A binder for this site on a Sigma-70 family RNA polymerase sigma factor, from an Acidimicrobiales bacterium, faces a mixed surface. Hydrophobic side chains lie among arginines, aspartates and loop backbone, so the binder must cover the oily patches without leaving polar groups stripped of water and partners.

Target: MTTPDADEDDRLFAELYPALRRFAAVVAADDLDPDDLLQEAVVRTLRRGPLHRLDAPGPYLRTAMAHLAANHDRQRGRERRAHERIAASNDVGAPPAYPSDLDDLALLSSHDRAVLYLADVERLPLAEVARILGTSTTNARARASRARRRLARTLAQGADR

Starting minibinder, 63 residues: MSKEEASALLRILIFLFIEVRELARRAKKNGDEEAMEEMQMLLEAMINIAEEIIEEAEEEEEE

Here is the predicted structure of the unmutated complex.
């Protein structure tokens, strides 16, 4: 009796997986395994009910991943500040002050990466992008515009160095 | 450049950015020199595309 829901969820997840895994790789910082991010989003969602009962499980899981990635970014920020305080008080054992190669190349947050991927790669309407990211269409449009310009400008300026 | 062409270039740039991030994860995890070399080649392509996008935007402003 319990297997019909599980079988339907398995089929649904297999269909959604390739796109969800790509999105996970987009939003995860360089120290967050995209597979772990996706698995956590799925586990949290299943605690609330079967995937097939959601109106839009793909967008729902993307929203969950975006939130988890943003939380991870905040945790990284606190840990970096703590390490910097330790390094200032102790010269030995300080990690290299290298920014992440990927994040520094483009200076894009997980949120900016998500906006660009959904709007420009998946070509979703901005209203849908905004819904996934929990923001207004106007804000999503403005963020996409700034992120596109920032990505291109950062790369072009980096070439001069 | 048309709106469609500009959109295509930007999409390619974002794809390459995502690919470079995956290669960097692999290189960092495994010390993979081949992934490092491939990443550097993709970065050069990204820079060329970014310069084209920036040049096009500046030409539109002048017109």
């Amino acid at each position: 009796m319990t297997t019909p829901d599980a079988d339907e969820d398995d089929r649904l997840f297999a269909e959604l997986y390739p796109a969800l895994r790509r999105f996970a790789a987009v939003v995860a910082a360089d120290d967050l395994d995209p597979d772990d991010l996706l698995q956590e989003a799925v586990v949290r969602t299943l605690r609330r009910g079967p995937l097939h009962r959601l109106d839009a499980p793909g967008p729902y899981l993307r929203t969950a991943m975006a939130h988890l990635a943003a939380n991870h970014d905040r945790q990284r920020g606190r840990e970096r500040r703590a390490h910097e305080r330790i390094a200032a008080s102790n010269d030995v054992g300080a990690p290299p002050a290298y920014p992440s190669d990927l994040d520094d190349l483009a200076l894009l947050s997980s949120h900016d990466r998500a906006v660009l991927y959904l709007a420009d790669v998946e070509r979703l309407p901005l209203a849908e992008v905004a819904r996934i990211l929990g923001t207004s269409t106007t804000n999503a449009r403005a963020r996409a515009s700034r992120a596109r310009r920032r990505l291109a400008r950062t790369l072009a300026q980096g070439a001069d160095r | 450049m048309s709106k469609e062409e500009a959109s295509a270039l930007l999409r390619i740039l974002i794809f390459l950015f995502i690919e470079v991030r995956e290669l960097a994860r692999r290189a960092k995890k495994n010390g993979d020199e081949e992934a490092m070399e491939e990443m550097q080649m993709l970065l050069e392509a990204m820079i060329n595309i970014a310069e084209e996008i920036i040049e096009e935007a500046e030409e539109e402003e002048e017109e």

All structures and outcomes here are computed predictions, with no laboratory measurement behind them. Each variant mutates the template, the best binder so far, and is compared with it.

## Variant 1

Problem: F17 on binder helix 1 touches target A106, L108 and R113, and L43 on helix 2 touches target L105. What is F17->D + L43->I likely to do to binding?

Solution: Likely diminish it greatly. No reliable bound arrangement emerges. Putting a charge in a largely hydrophobic patch is a plausible cause, though the isoleucine may contribute.

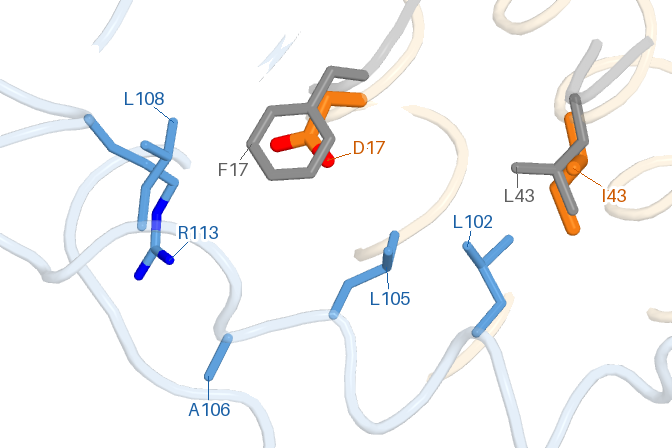
F17->D + L43->I near target L105, L108 and R113, with old side chains gray, new ones orange and target residues blue. These views use one predicted model apiece and draw its polar contacts as dashes; a bond that most other predictions lack is treated as absent in the text.

## Variant 2

Problem: Binder A24 rests on target L102, and binder A50 on target A152 and L155. Does A24->T + A50->I improve binding?

Solution: No, a regression is predicted, with the binder's placement uncertain. Both replacements branch close to the backbone, which may suit these helical positions poorly.

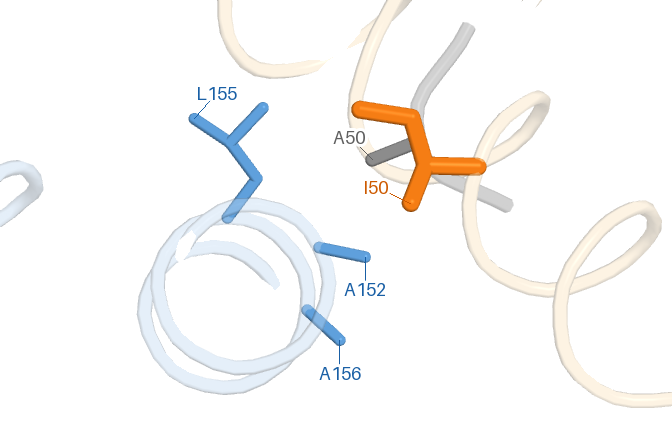
A50->I beside target A152, L155 and A156.

## Variant 3

Problem: Binder L13 contacts target L151, A152 and L155, while binder I54 contacts target A152 and R153. After L13->F + I54->V, does the binder attach better?

Solution: No, it is predicted to attach less well. Without a dependable structure, crowding by the ring cannot be told apart from lost packing at the shorter valine.

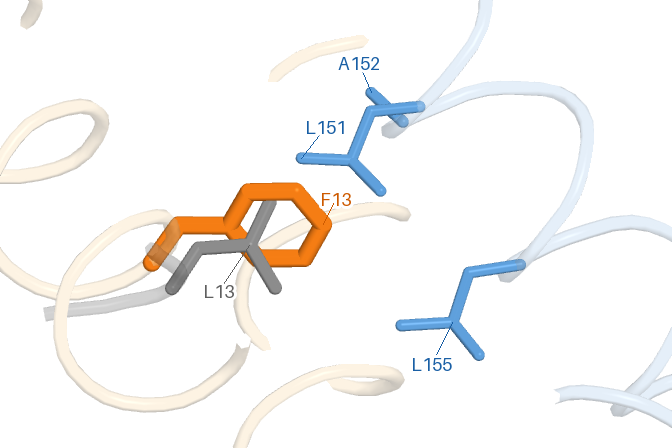
L13->F beside target L151, A152 and L155.

## Variant 4

Problem: Binder E22 forms a salt bridge with target R21. Binder R25 hydrogen-bonds to the backbone of target A25 and A28 and leans on target P34. How is E22->Y + R25->E likely to affect binding?

Solution: It likely weakens it sharply, and no convincing complex emerges. Tyrosine cannot keep the salt bridge, nor can glutamate donate arginine's hydrogen bonds; either loss could matter.

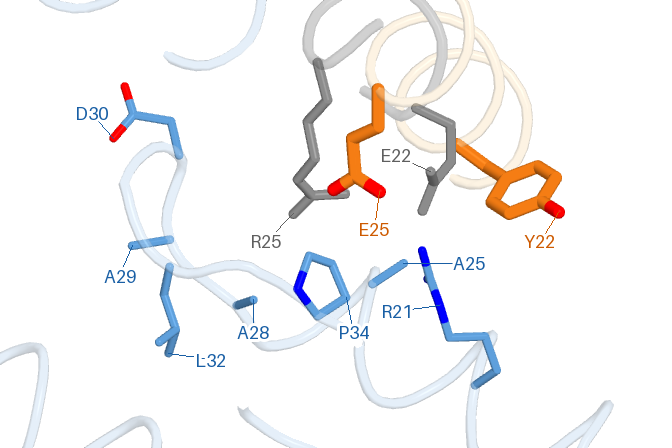
E22->Y + R25->E near target R21, A25, A28 and P34.

## Variant 5

Problem: Binder R21 hydrogen-bonds to the backbone of target A25, V26 and A28 and lies against target R113. Binder E22 pairs with the target's own R21. Is R21->F + E22->G an improvement?

Solution: No, predicted binding worsens and the placement is unclear. Any relief of repulsion from target R113 seems outweighed by lost polar bonds or glycine's loosening of the helix.

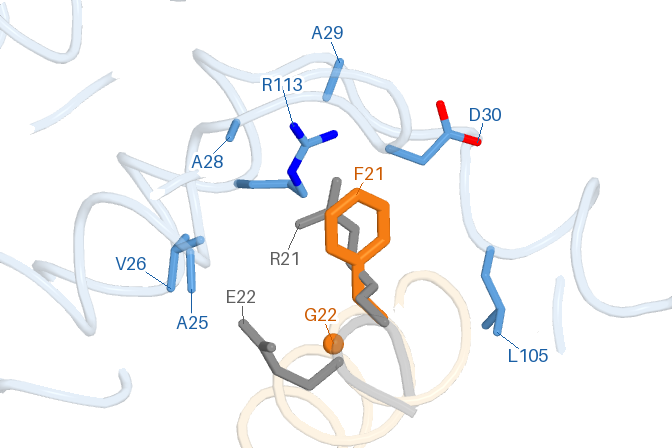
R21->F + E22->G near target A25, V26, A28 and R113.

## Variant 6

Problem: Binder F15 touches target V121, and binder R25 bonds to the target backbone at A25 and A28. Does the binder hold on better after F15->Y + R25->S?

Solution: No, its predicted hold is far weaker, with no trustworthy pose. Serine is probably too short to reach that backbone, although tyrosine's hydroxyl may also cost something.

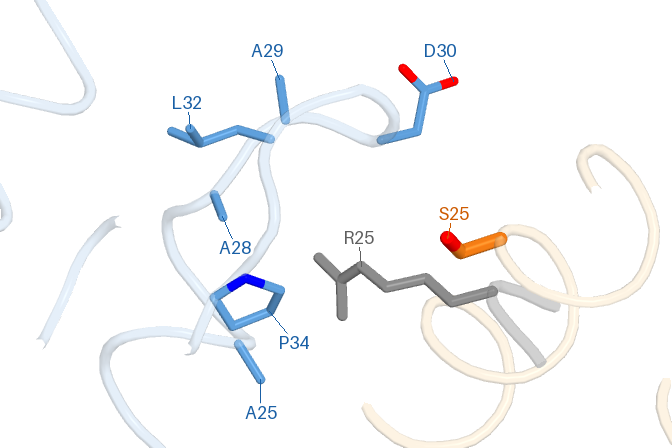
R25->S near target A25, A28 and P34.

## Variant 7

Problem: Binder I18 sits against target V26 and Y117, and binder L43 against target L105. What is I18->F + L43->F likely to do to binding?

Solution: Likely enhance it greatly, and this variant becomes the template. Both positions keep their partners, with F18 adding target R113, L116 and V121, and F43 adding target P99, L102 and L155. The broad rings probably fill hydrophobic space left open before, though their separate contributions are unknown.

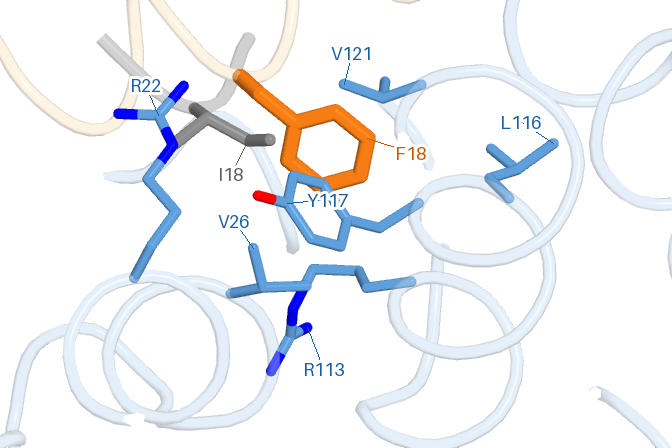
I18->F among target V26, R113, L116, Y117 and V121.

## Variant 8

Problem: Binder R21 and R25 both bond to the target backbone, and the former now also has a salt bridge to target D103. Does R21->Y + R25->S represent an improvement?

Solution: No, a large regression is predicted, and the binder has no clear placement. Even with the added rings, it appears to need at least one of these arginines.

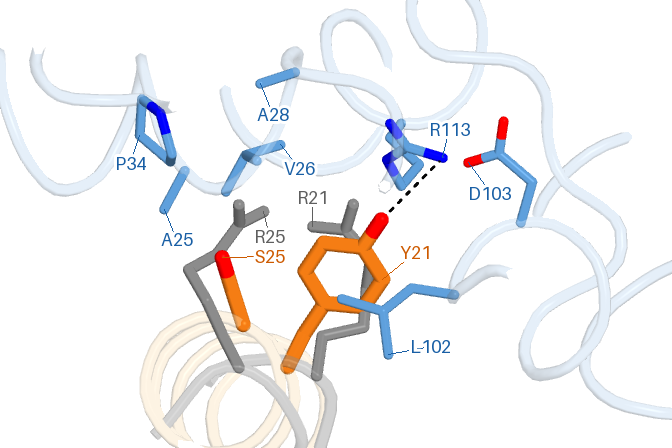
R21->Y + R25->S near target A25, A28, P34 and D103.

## Variant 9

Problem: Binder Q40 grazes target A97 and Y98, while binder F43 nestles among target P99, L102, L105 and L155. After Q40->E + F43->R, does the binder attach better?

Solution: No, it is predicted to attach far less well. E40 finds no lasting partner, R43 only brushes target L105, and the binder shifts. The hydrophobic cluster probably accommodates a charge poorly.

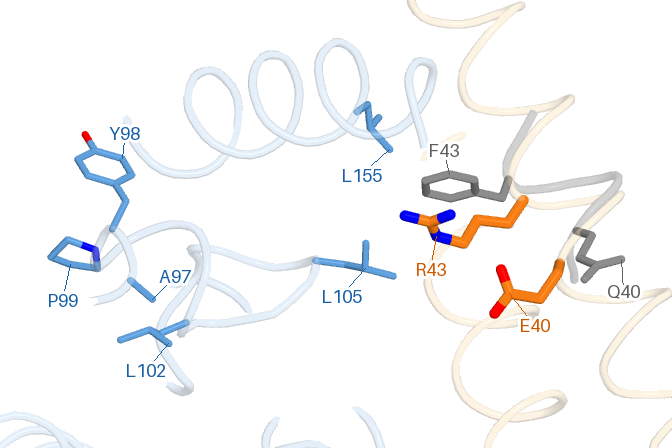
Q40->E + F43->R near target Y98, P99, L102, L105 and L155.

## Variant 10

Problem: Binder K28 forms a salt bridge with target D30, and binder A50 faces target A152, L155 and A156. What is K28->Y + A50->M likely to do to binding?

Solution: Likely nothing, so the template stays. Y28 trades the salt bridge for contact with target Y98, and M50 extends to target A159. Gains and losses may cancel.

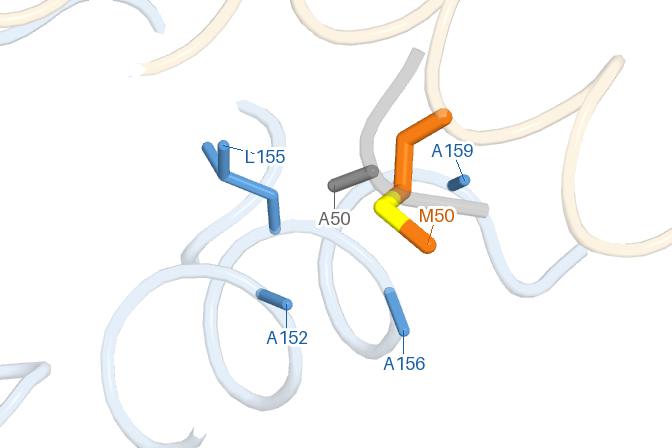
A50->M beside target A152, L155, A156 and A159.

## Variant 11

Problem: Binder K28 still pairs with target D30, and binder A50 meets target A152, L155 and A156. Is K28->M + A50->G an improvement?

Solution: No, a predicted regression. M28 loses the salt bridge and just reaches target P99, while G50 scarcely meets target A152 and A156. Little new packing offsets the losses, and glycine may destabilize helix 2.

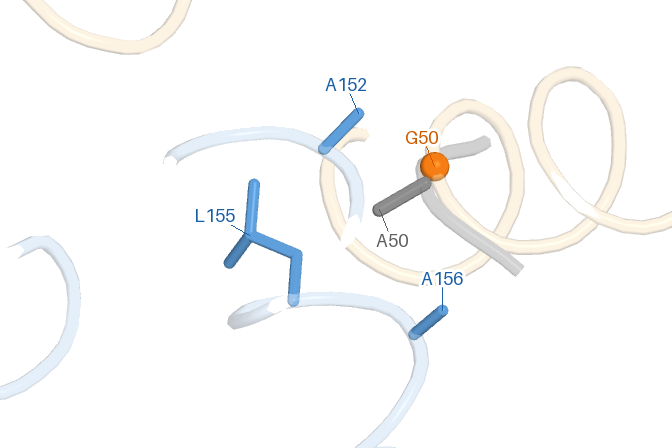
A50->G beside target A152, L155 and A156.

## Variant 12

Problem: Binder I14 contacts target L116, D120 and R148, and binder I53 skims target A152. Does I14->W + I53->Y make the binder attach better?

Solution: No, modelled attachment is much poorer. W14 reaches target L108 and L151, and Y53 settles on target A152, but binder F18 loses target L116 and binder K28 loses its salt bridge. The added bulk may displace useful contacts.

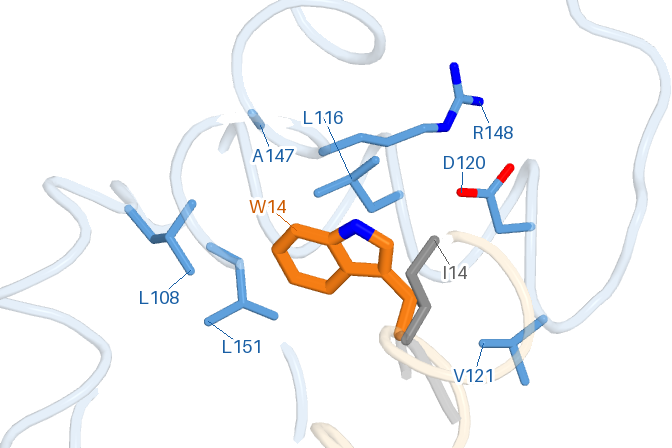
I14->W among target L108, L116, R148 and L151.

## Variant 13

Problem: Binder F17 touches target L102, L108, R113 and L151, and binder F43 touches target P99, L102, L105 and L155. How is F17->I + F43->L likely to affect binding?

Solution: It likely diminishes it. The binder shifts, I17 meets only target L105, and L43 makes no stable contact. Hydrophobicity alone seems insufficient, with ring size or shape mattering at one or both positions.

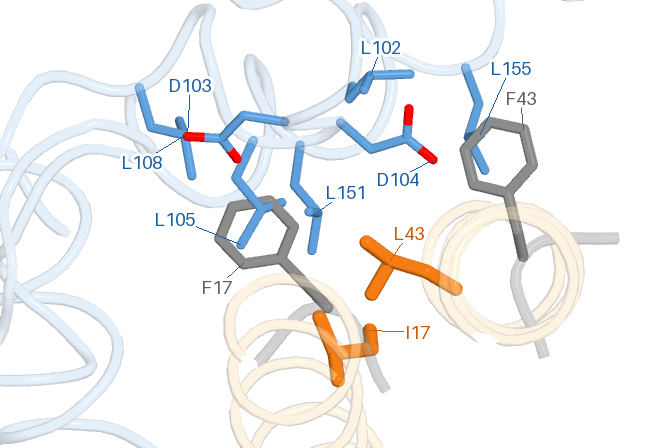
F17->I + F43->L near target L102, L105, L108, L151 and L155.

## Variant 14

Problem: Binder L13 lies on target L151 and A152, while binder R21 bonds to the target backbone and target D103. Does L13->F + R21->D improve binding?

Solution: No, a severe regression is predicted, without a credible pose. Aspartate cannot donate those hydrogen bonds and may repel target D103, though F13 could share the blame.

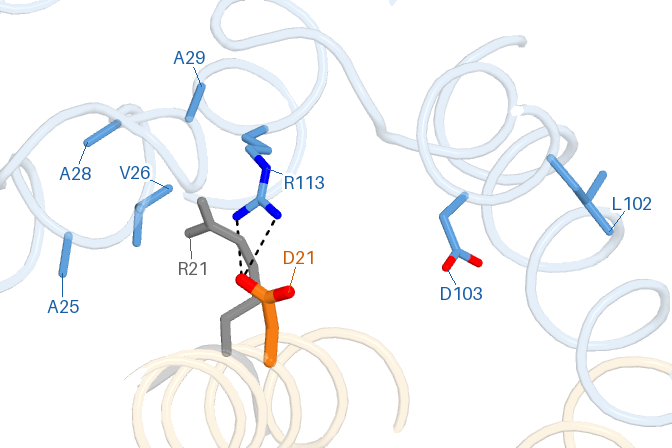
R21->D near target A25, V26, A28, D103 and R113.

## Variant 15

Problem: Binder L10 touches target R148, and A57 on binder helix 2 has no consistent partner. After L10->I + A57->L, does the binder attach better?

Solution: Yes, it is predicted to attach better, and this becomes the template. I10 keeps target R148, L57 lies against target R148 and R149, and binder E61 gains packing against target R149. Leucine plausibly covers the arginines' hydrocarbon stems, though neither mutation is tested alone.

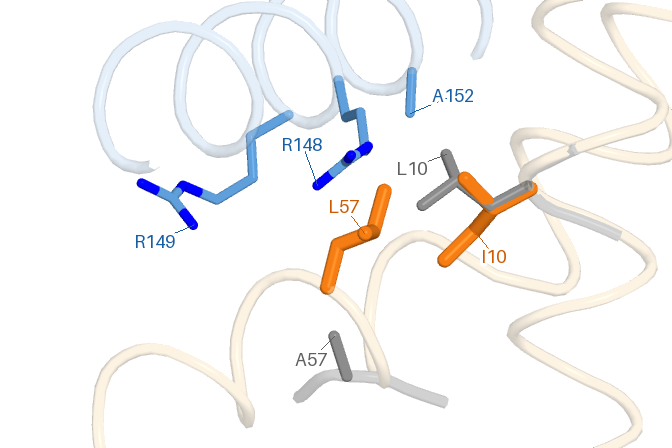
L10->I + A57->L near target R148, R149 and A152, with the old binder laid onto the new pose.

## Variant 16

Problem: Binder M39 brushes target P99, and binder I47 rests on target L155 and A159. What is M39->H + I47->K likely to do to binding?

Solution: Likely diminish it. H39 grazes target L102, and K47 keeps only faint contact with isoleucine's partners. Charged lysine probably covers that nonpolar patch less well.

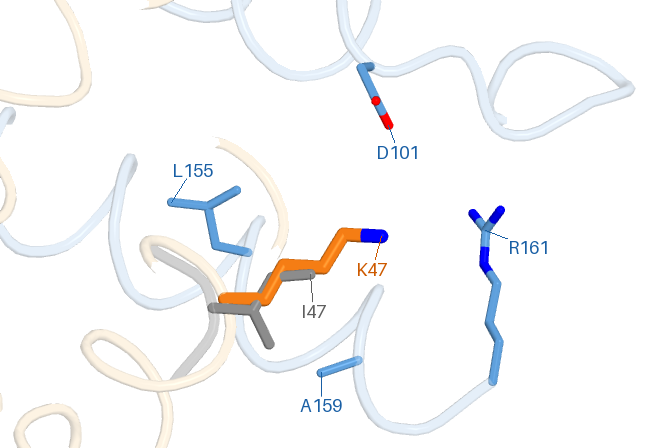
I47->K near target L155, A159 and R161.

## Variant 17

Problem: Binder I14 contacts target L116 and D120, and binder M46 contacts target L155. Is I14->V + M46->R an improvement?

Solution: No, a large predicted regression. Both new residues keep those partners, so their own contacts do not explain it. Binder F43 loses target L155 and binder R21 loses its bridge to target D103, suggesting an indirect disturbance.

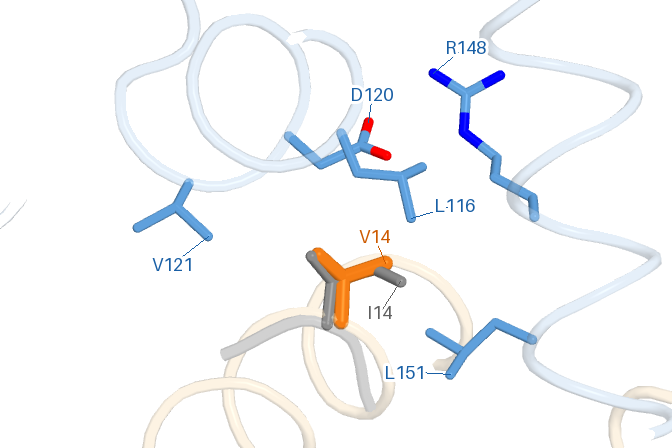
I14->V near target L116 and D120.

## Variant 18

Problem: Binder R11 lies against the like-charged target R123, and binder A50 against target A152 and L155. Does the binder attach better after R11->Y + A50->V?

Solution: No, it is expected to attach less well. Y11 adds target D120, and V50 adds target A156, which binder E51 loses. These contacts offer no clear explanation.

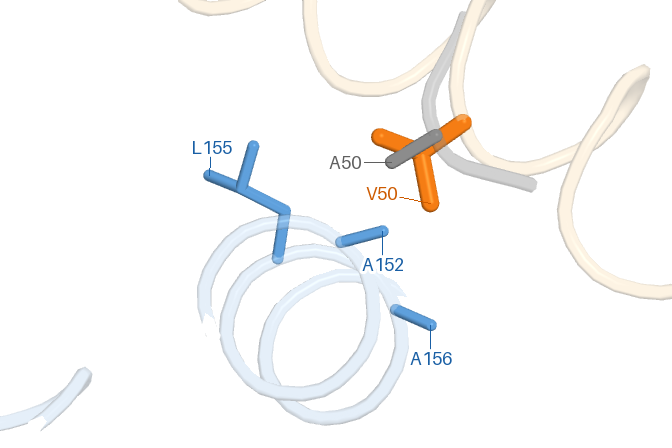
A50->V beside target A152, L155 and A156.

## What this target wants

The best design carries L10->I + I18->F + L43->F + A57->L. It is predicted to bind far better than the start, with a confidently modelled interface.

Final sequence: MSKEEASALIRILIFLFFEVRELARRAKKNGDEEAMEEMQMLFEAMINIAEEIIEELEEEEEE

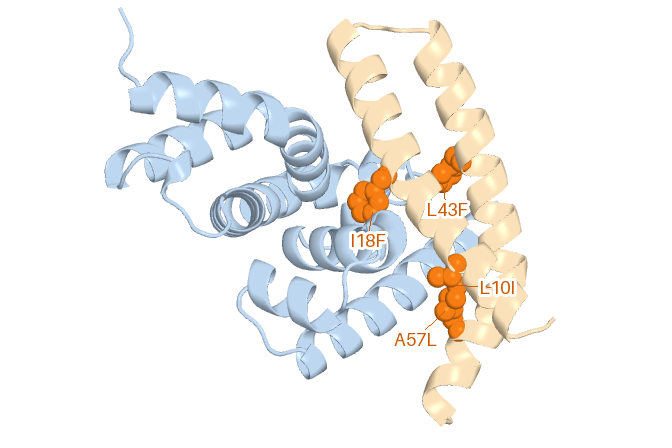
The final complex, with the target pale blue, the binder pale orange and side chains that differ from the start as orange spheres.

The predictions favor an aromatic core. Binder F17 and F43 cover the target's leucine-rich patch, including L102, L108, L151 and L155, while binder F18 fits among target V26, L116, Y117 and V121. Around this core they favor moderate nonpolar side chains at binder L13, I14, M46, I47 and I54, with I10 and L57 extending coverage over target R148 and R149. Alanine suits binder position 50, and flexible methionine appears tolerated there.

At the polar edge, they favor long hydrogen-bond donors: binder R21 and R25 reach the target backbone around A25 to A28, and the first also pairs with target D103.

The predictions discourage replacing those arginines, placing charges at binder positions 17, 43, 46 or 47, and enlarging or trimming binder I14. Because every variant pairs two mutations, each single-position preference remains an inference.